# A nanobody against a gammaproteobacterial acylphosphatase

The nanobody covered a patch of acylphosphatase from Gammaproteobacteria where a helix lies beside the edge of a β-sheet. All structures and binding changes described here were computational predictions rather than experimental observations.

Target sequence: MNEQGPICYTGTVSGKVQGVFFRAEARENARRLGLTGWARNLRDGRVEFMVCGDRDPVETFVSWLHQGTPLSKVDEVRLTSAPYKQFSGFEILKDHD

Starting nanobody: QVQLVESGGGLVQAGGSLRLSCAASGRTDSILTVGWFRQAPGKEREIVGAIDTLYDRTYYADSVRGRVTISRDYAQNTVYLQMNSLKPEDTAVYYCAAAITYTSKIKTSESEYDYWGQGTQVTVSS

Folding the sequences together gives this model.
């Protein structure tokens, strides 16, 4: 039937997504949805993320990624499944170089 | 580690209908996009349409828009291509393909797909 248990997705968001509060809003949405993981800026201008939790909340979070913040312009959301990981919360990580 | 098998092809008269099936097996939980492609003799393989498994959003190429519908049977890991009002120009080998990635812009290039079926022949006679 439907997949049971928590899932994880990892991916990137491209567009005007750095310097527009995108990661802070992502964290706020994730925490409100009871999701864990992280977000960080990549040198090429994208935001990279991992998000873990129950399927429906994760799908809601991904739907928000398509919208972004008022100051952002999201061009693409790209993601794939990742092995489930335990995180204590949703954190903003240092930029990946 | 995903296998795809197409079925439902055959000979049909112009104006008729066919439903193609794409049965997936193996790590089907990893599939996030399924596409239908076709290749007519002497032509390049082209997208017919696609569906994501996250939101069931669909895309249809202009050449078939309004005449085809892609749907899923989640319980049977099967994706269908319903084709109506078939024309001789629809004669081709039809392939299903699967990707383990989701992208907000639908995947229309064959290089974006990771697994492919063997194809099923559709022949539309006038």
């Amino acid at each position: 039937m439907n997949e049971q248990g928590p899932i994880c997705y990892t991916g990137t968001v491209s567009g005007k997504v750095q310097g527009v509060f995108f990661r802070a809003e992502a964290r706020e949405n994730a925490r409100r949805l009871g999701l864990t993981g992280w977000a960080r800026n990549l040198r090429d201008g994208r935001v990279e993320f991992m998000v873990c939790g129950d399927r429906d909340p994760v799908e809601t979070f991904v739907s928000w990624l398509h919208q972004g913040t008022p100051l952002s312009k999201v061009d693409e959301v790209r993601l794939t499944s990742a092995p489930y990981k335990q995180f204590s919360g949703f954190e903003i990580l240092k930029d990946h170089d | 580690q995903v296998q795809l098998v197409e079925s439902g092809g055959g000979l049909v008269q112009a104006g008729g209908s066919l439903r193609l099936s794409c049965a997936a097996s193996g790590r089907t939980d990893s599939i996030l996009t399924v596409g239908w492609f076709r290749q007519a003799p002497g032509k390049e393989r082209e997208i017919v349409g696609a569906i994501d498994t996250l939101y069931d959003r669909t895309y249809y190429a202009d050449s078939v828009r309004g005449r085809v519908t892609i749907s899923r049977d989640y319980a049977q890991n099967t994706v269908y291509l319903q084709m109506n009002s078939l024309k001789p120009e629809d004669t081709a080998v039809y392939y299903c393909a699967a990707a383990i990635t989701y992208t907000s812009k639908i995947k229309t290039s064959e290089s974006e797909y990771d697994y492919w079926g063997q194809g099923t022949q559709v022949t539309v006679s006038s």

Residues were numbered sequentially along each chain, without an antibody numbering scheme. The target's helix contributed Glu59, Val62, Ser63 and His66, and its strands contributed Tyr9 and the run from Asp75 to Ser81. Each mutant was built on and compared with the parent sequence, the best design at that point. All mutations were in the nanobody.

## 1. Thr53Ser and Lys105Arg

Thr53Ser in CDR2, combined with Lys105Arg in CDR3, was predicted to impair binding severely. Neither original residue had touched the target consistently, yet the mutant could not be placed on it reliably. The contacts did not explain why such conservative mutations were so costly, and both were dropped.

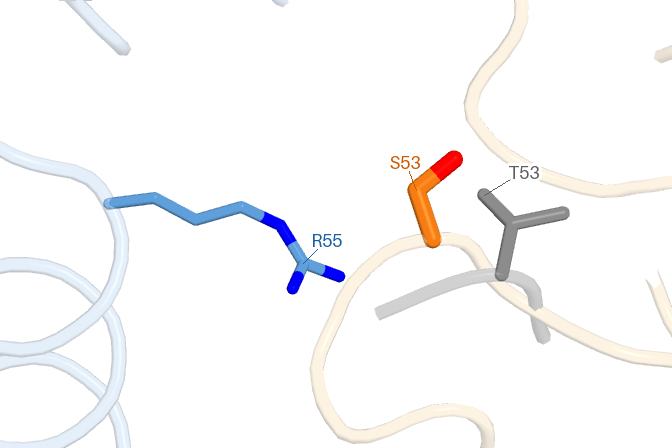
Thr53Ser near the target's Arg55, with the old side chain in gray, the new one in orange and target residues in blue. Here and below, any dashes link polar atoms that lie close in one sampled model; the discussion ignores those that don't recur across predictions.

## 2. Tyr102Arg and Ser104Val

With Tyr102Arg and Ser104Val in CDR3, computed binding went down sharply. Tyr102 had hydrogen-bonded to the target's His66, rested against His66 and Leu79, and paired backbones with Leu79. Ser104 had lain against the target's Glu76 and bonded to the Val77 backbone through both main chain and side chain. The mutant had no dependable binding geometry. Losing the ring, the serine hydroxyl or both may have loosened the loop from the sheet edge.

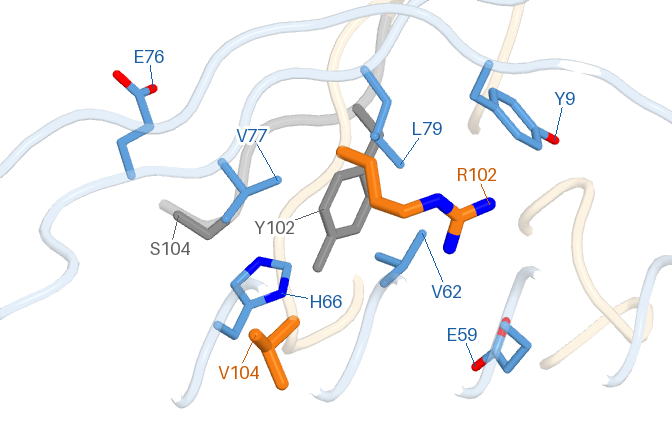
Tyr102Arg and Ser104Val with the target's His66, Glu76, Val77 and Leu79.

## 3. Leu54Ile and Ile100Gly

The mutant carrying Leu54Ile in CDR2 and Ile100Gly in CDR3 was inferior by the score. Ile54 kept leucine's contacts with the target's Tyr9 and Glu59 and added Leu79. Gly100 only grazed the strand, losing the backbone hydrogen bond that Ile100 had made to the target's Thr80, although the nanobody's Thr101 now met that residue. Glycine may have made CDR3 too flexible, but the two effects were not separated.

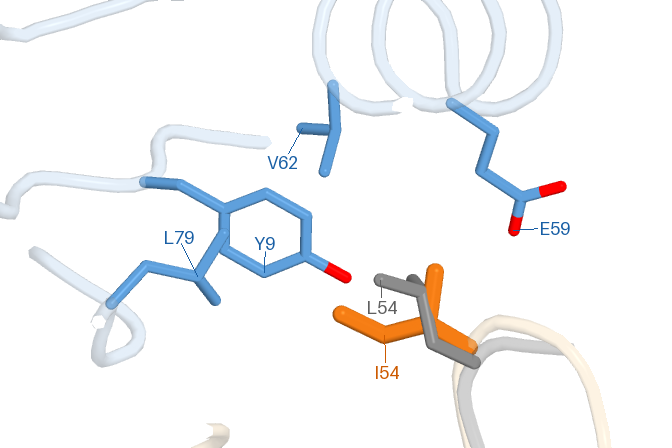
Leu54Ile among the target's Tyr9, Glu59, Val62 and Leu79.

## 4. Tyr55Phe and Thr103Ser

The modelled interface improved with Tyr55Phe in CDR2 and Thr103Ser in CDR3. Tyr55 had hydrogen-bonded to the target's backbone at Glu59 and Ser63 while touching Val62. Phe55, lacking the hydroxyl, simply lay against Val62 and Ser63. Ser103 exchanged threonine's contact with the target's Arg78 for a hydrogen bond to Glu76.

Elsewhere, the nanobody's Ser30 and Thr53 gained hydrogen bonds to the target's Ser81 and Arg55, respectively. Leu54 left the target's Tyr9, and Ile100 leaned on Thr80 instead of bonding to it. Both mutations entered the parent sequence.

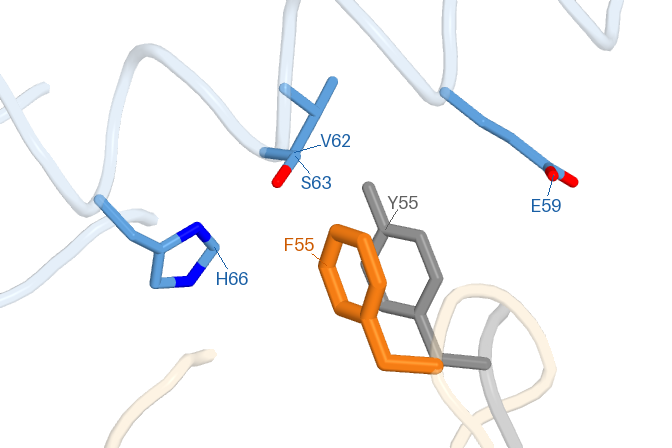
Tyr55Phe beside the target's Glu59, Val62, Ser63 and His66.

## 5. Thr101Val

Computed binding went up with Thr101Val alone. This CDR3 mutation replaced a hydroxyl with a methyl, and both side chains only brushed the target's Arg78, Leu79 and Thr80. The differences lay elsewhere: Leu54 settled against the target's Tyr9 and Leu79, Ile100 returned to hydrogen bonding with Thr80, and the recent bonds from Ser30 and Thr53 disappeared. Valine may have helped indirectly, by favoring an extended loop along the target's strand. It was carried forward.

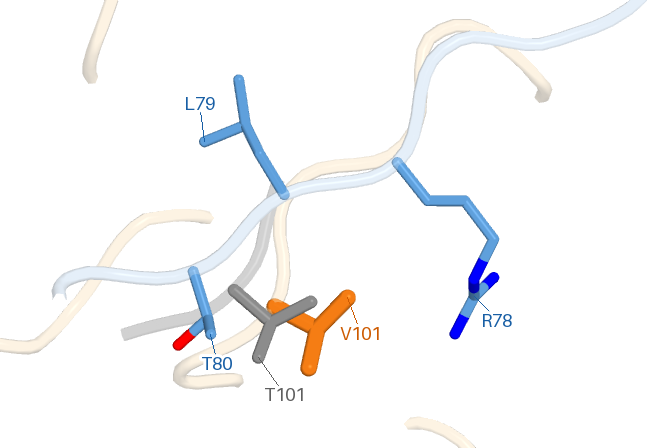
Thr101Val alongside the target's Arg78, Leu79 and Thr80.

## 6. Leu54Gln

Leu54Gln made the modelled interface deteriorate drastically. Leucine had nestled against the target's Tyr9 and Leu79, whereas glutamine left the nanobody without a credible pose. A polar amide probably suited this largely hydrophobic spot poorly, since burying it would have cost hydrogen bonds to water. The parent sequence kept leucine.

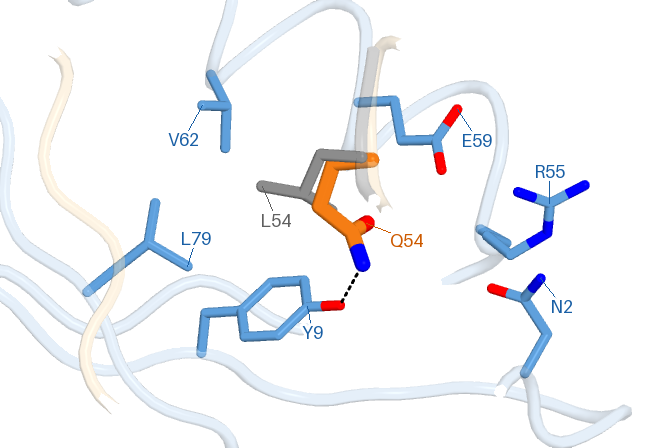
Leu54Gln near the target's Tyr9, Glu59, Val62 and Leu79.

## 7. Lys105Tyr

Lys105Tyr was predicted to impair binding. In the parent sequence Lys105 now lay against the target's Glu76, and tyrosine did the same, so the contacts offered little explanation. Losing a positive charge beside an acidic residue may have mattered, although arginine had not succeeded here when paired with Thr53Ser. Lysine stayed.

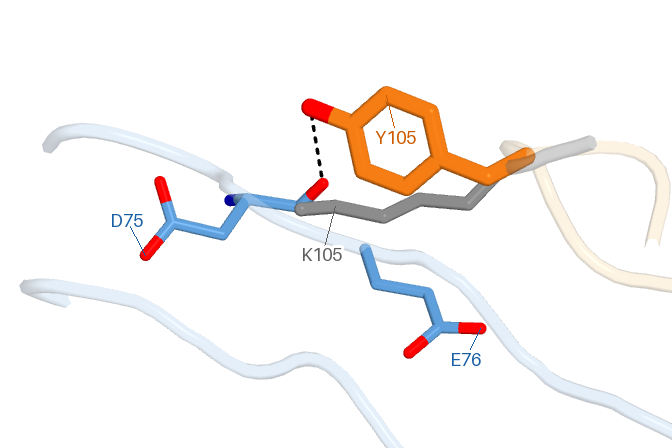
Lys105Tyr next to the target's Asp75 and Glu76.

## 8. Leu54Ile and Lys107Leu

Leu54Ile together with Lys107Leu in CDR3 proved superior by the score. Ile54 touched the target's Tyr9 and Glu59, where leucine had touched Tyr9 and Leu79. Lys107 had made no lasting contact in the parent sequence, and Leu107 just skimmed the target's Arg78. Val101 moved against the target's Thr80 as Ile100 lost its bond there.

In the starting design Lys107 had sat near Arg78, so removing its charge may have eased repulsion. Neither mutation was tested alone, and both were kept.

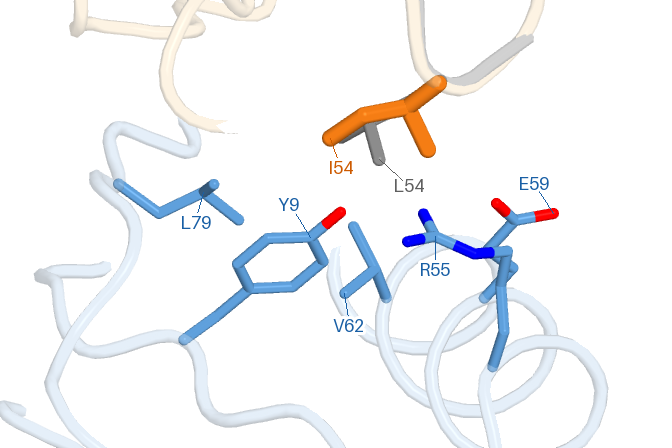
Leu54Ile surrounded by the target's Tyr9, Arg55, Glu59, Val62 and Leu79.

## 9. Phe55Gly and Ile100Trp

Computed binding went down steeply with Phe55Gly and Ile100Trp. The Phe55 ring had by now spread across the target's Glu59, Val62, Ser63 and His66, while glycine scarcely reached Glu59. Trp100, despite its bulk, stayed as peripheral as isoleucine. Ile54 picked up the target's Val62 and Leu79, evidently without compensating. Uncovering the helix seemed the likelier cause, though tryptophan could have contributed.

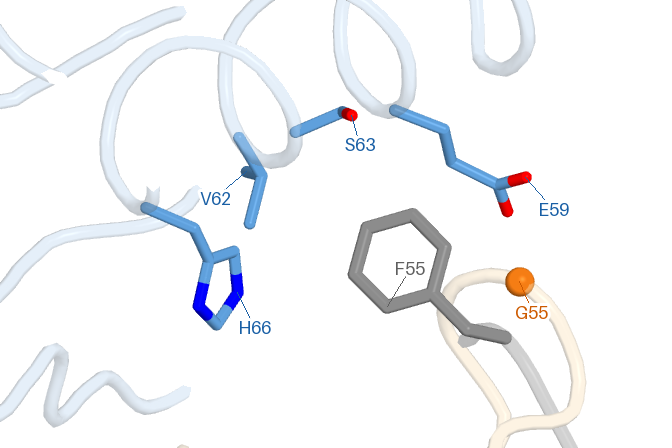
Phe55Gly opposite the target's Glu59, Val62, Ser63 and His66.

## 10. Ile54Arg

Ile54Arg was inferior to the parent sequence by the score. Where isoleucine had rested against the target's Tyr9 and Glu59, arginine hydrogen-bonded to Tyr9 and formed a salt bridge with Glu59, but also brought its charge near the target's Arg55. At the target's Thr80, Ile100 regained its bond and Val101 lost contact. As with glutamine, a polar group apparently could not replace hydrophobic packing, and repulsion may have offset the salt bridge.

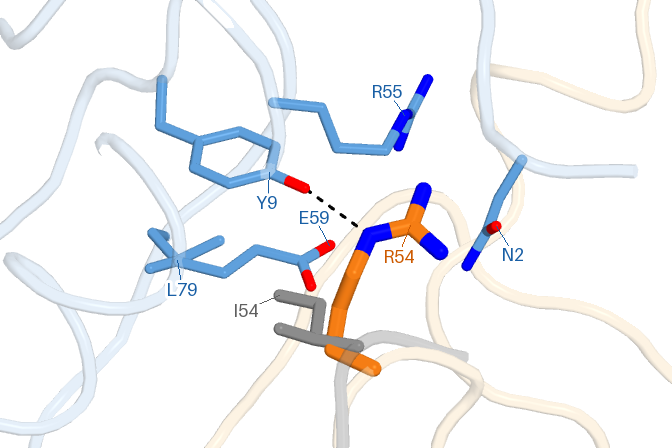
Ile54Arg with the target's Tyr9, Arg55, Glu59 and Leu79.

## 11. Val101Leu and Tyr102Val

Val101Leu and Tyr102Val together were predicted to impair binding greatly. Leu101 preserved valine's contacts with the target's Arg78 and Thr80. Val102 still paired backbones with the target's Leu79 and touched it, but no longer met His66. CDR2 shifted too: Ile54 lost the target's Glu59, and Phe55 lost Glu59 and Ser63 while gaining Val77. This suggested that the tyrosine had helped seat both loops, although Val101Leu could have shared the blame.

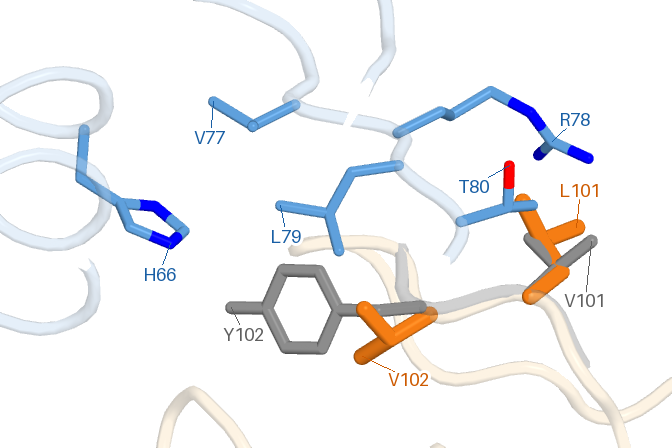
Val101Leu and Tyr102Val beside the target's His66, Val77, Arg78, Leu79 and Thr80.

## 12. Phe55Tyr and Ser104Thr

The modelled interface deteriorated with Phe55Tyr and Ser104Thr. Tyr55 recovered its hydrogen bonds to the target's helix backbone, but rested only on Val62, a narrower footprint than phenylalanine's. Thr104 kept serine's bonds to the target's Val77 and also touched His66, while Val101 slipped off Thr80. The added hydrogen bonds thus brought no net benefit, though either mutation could have caused the decline.

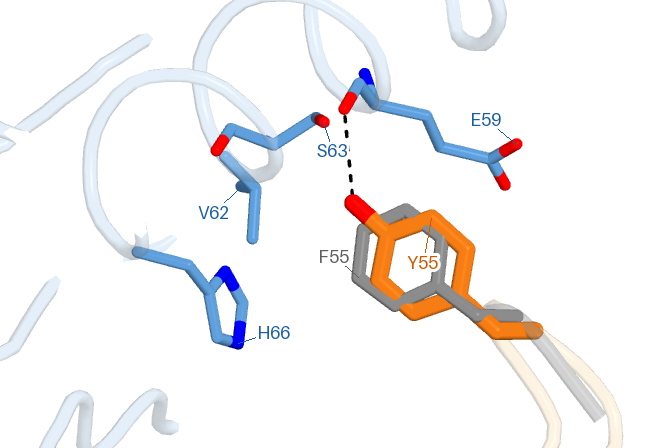
Phe55Tyr facing the target's Glu59, Val62, Ser63 and His66.

## 13. Val101Asn and Ser104Thr

Pairing Val101Asn with Ser104Thr sent computed binding down. Asn101 only skirted the strand where valine had lain against the target's Arg78 and Thr80, although Ile100 regained its bond to Thr80. Thr104 again held the target's Val77 and reached His66. Asparagine's polarity and weaker preference for extended backbones could explain the loss, but so could crowding by threonine's extra methyl.

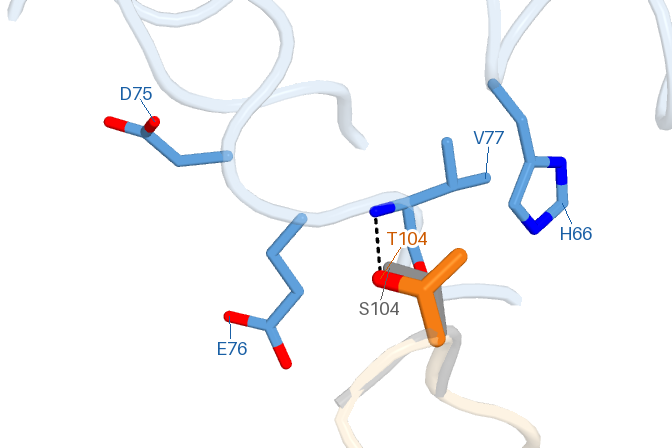
Ser104Thr near the target's His66, Asp75, Glu76 and Val77.

## 14. Leu32Val and Ser103Arg

The mutant with Leu32Val in CDR1 and Ser103Arg was far inferior by the score. Leu32 had covered the target's Tyr9, Leu79 and Thr80, while the shorter valine merely grazed Ser81. Arg103 replaced serine's hydrogen bond to the target's Glu76 with a salt bridge, but lay against the similarly charged Arg78.

Neighboring contacts were reshuffled, with Phe55 leaving the target's His66, Lys105 leaving Glu76, and Ser104 gaining a hydrogen bond to His66. Lost hydrophobic cover and charge repulsion were both plausible causes.

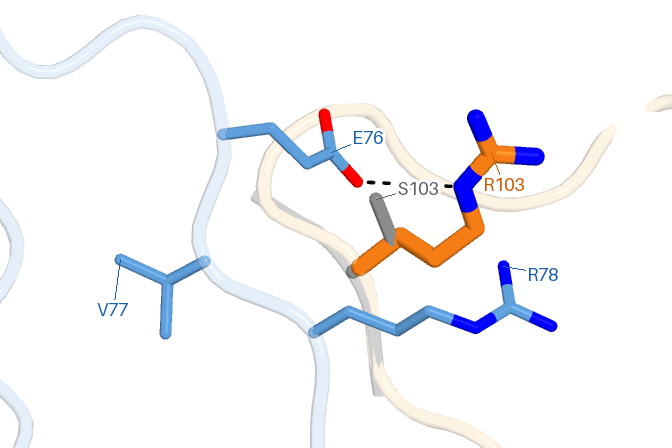
Ser103Arg by the target's Glu76, Val77 and Arg78.

## 15. Tyr102Asn

On its own, Tyr102Asn was predicted to impair binding. Asparagine retained the backbone pairing and contact with the target's Leu79, but lost both the hydrogen bond and the packing with His66. Phe55 also came away from His66, and Ser104 no longer rested against the target's Val77. Backbone pairing alone therefore seemed insufficient without a ring spanning strand and helix.

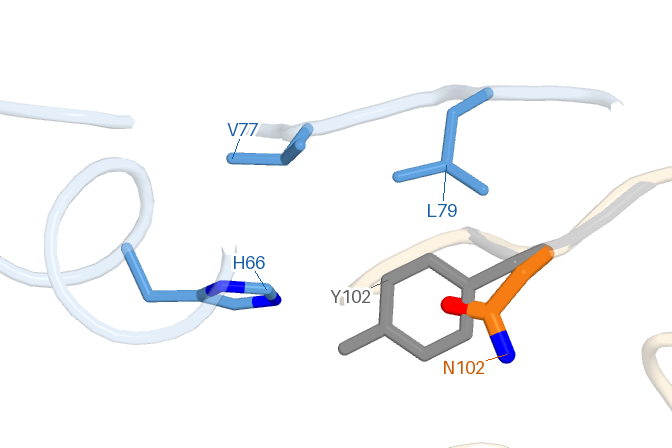
Tyr102Asn with the target's His66, Val77 and Leu79.

## 16. Asp29Gln

Computed binding went down with Asp29Gln in CDR1. Aspartate had only brushed the target's Ser81, whereas glutamine reached Ile7, and Phe55 lost contact with the target's Glu59. A small shift in the pose may have been responsible, but the contacts gave no clear reason. The parent sequence was unchanged.

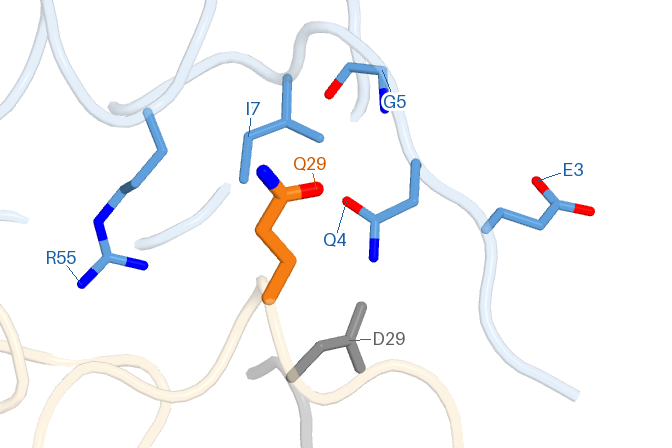
Asp29Gln near the target's Glu3, Gln4, Gly5, Ile7 and Arg55.

## The final design

The best design was mutant 8, which carried Leu54Ile, Tyr55Phe, Thr101Val, Thr103Ser and Lys107Leu. Its predicted binding was far better than that of the starting nanobody, and its interface was modelled with confidence.

Final nanobody: QVQLVESGGGLVQAGGSLRLSCAASGRTDSILTVGWFRQAPGKEREIVGAIDTIFDRTYYADSVRGRVTISRDYAQNTVYLQMNSLKPEDTAVYYCAAAIVYSSKILTSESEYDYWGQGTQVTVSS

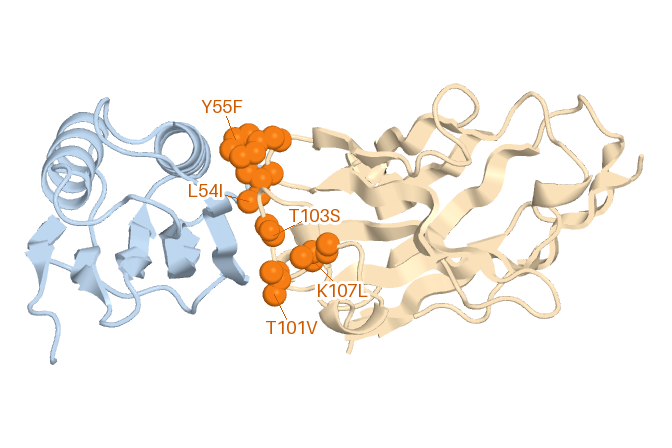
The final complex, with the target in pale blue, the nanobody in pale orange and side chains that differ from the start as orange spheres.

## What the predictions favored

The predictions favored a CDR3 running along the target's sheet edge, with Tyr102 paired to the backbone of Leu79 and Ser104 to that of Val77. Tyrosine suited position 102 best, probably because it also reached the target's His66. Small serines were favored at 103 and 104, bonding to the target's Glu76 and Val77. Valine at 101, the only gain traced to a single mutation, ended up against the target's Arg78 and Thr80. Lys105 lay beside the target's Glu76, and the nanobody's Glu112, never varied, formed a salt bridge with Arg78.

The other loops did best with hydrophobic side chains: leucine at 32 over the target's Tyr9, Leu79 and Thr80, isoleucine or leucine at 54 against Tyr9, and phenylalanine at 55 across the helix. The evidence for positions 32, 55, 103, 104 and 107 came only from paired mutations and was less certain.

The predictions disfavored polar or charged residues at 54, loss of the rings at 55 and 102, glycine at 100 in the one pairing tried, and, tentatively, positive charge beside the target's Arg55 or Arg78. A new salt bridge or hydrogen bond did not ensure better computed binding when hydrophobic contact was lost along the way.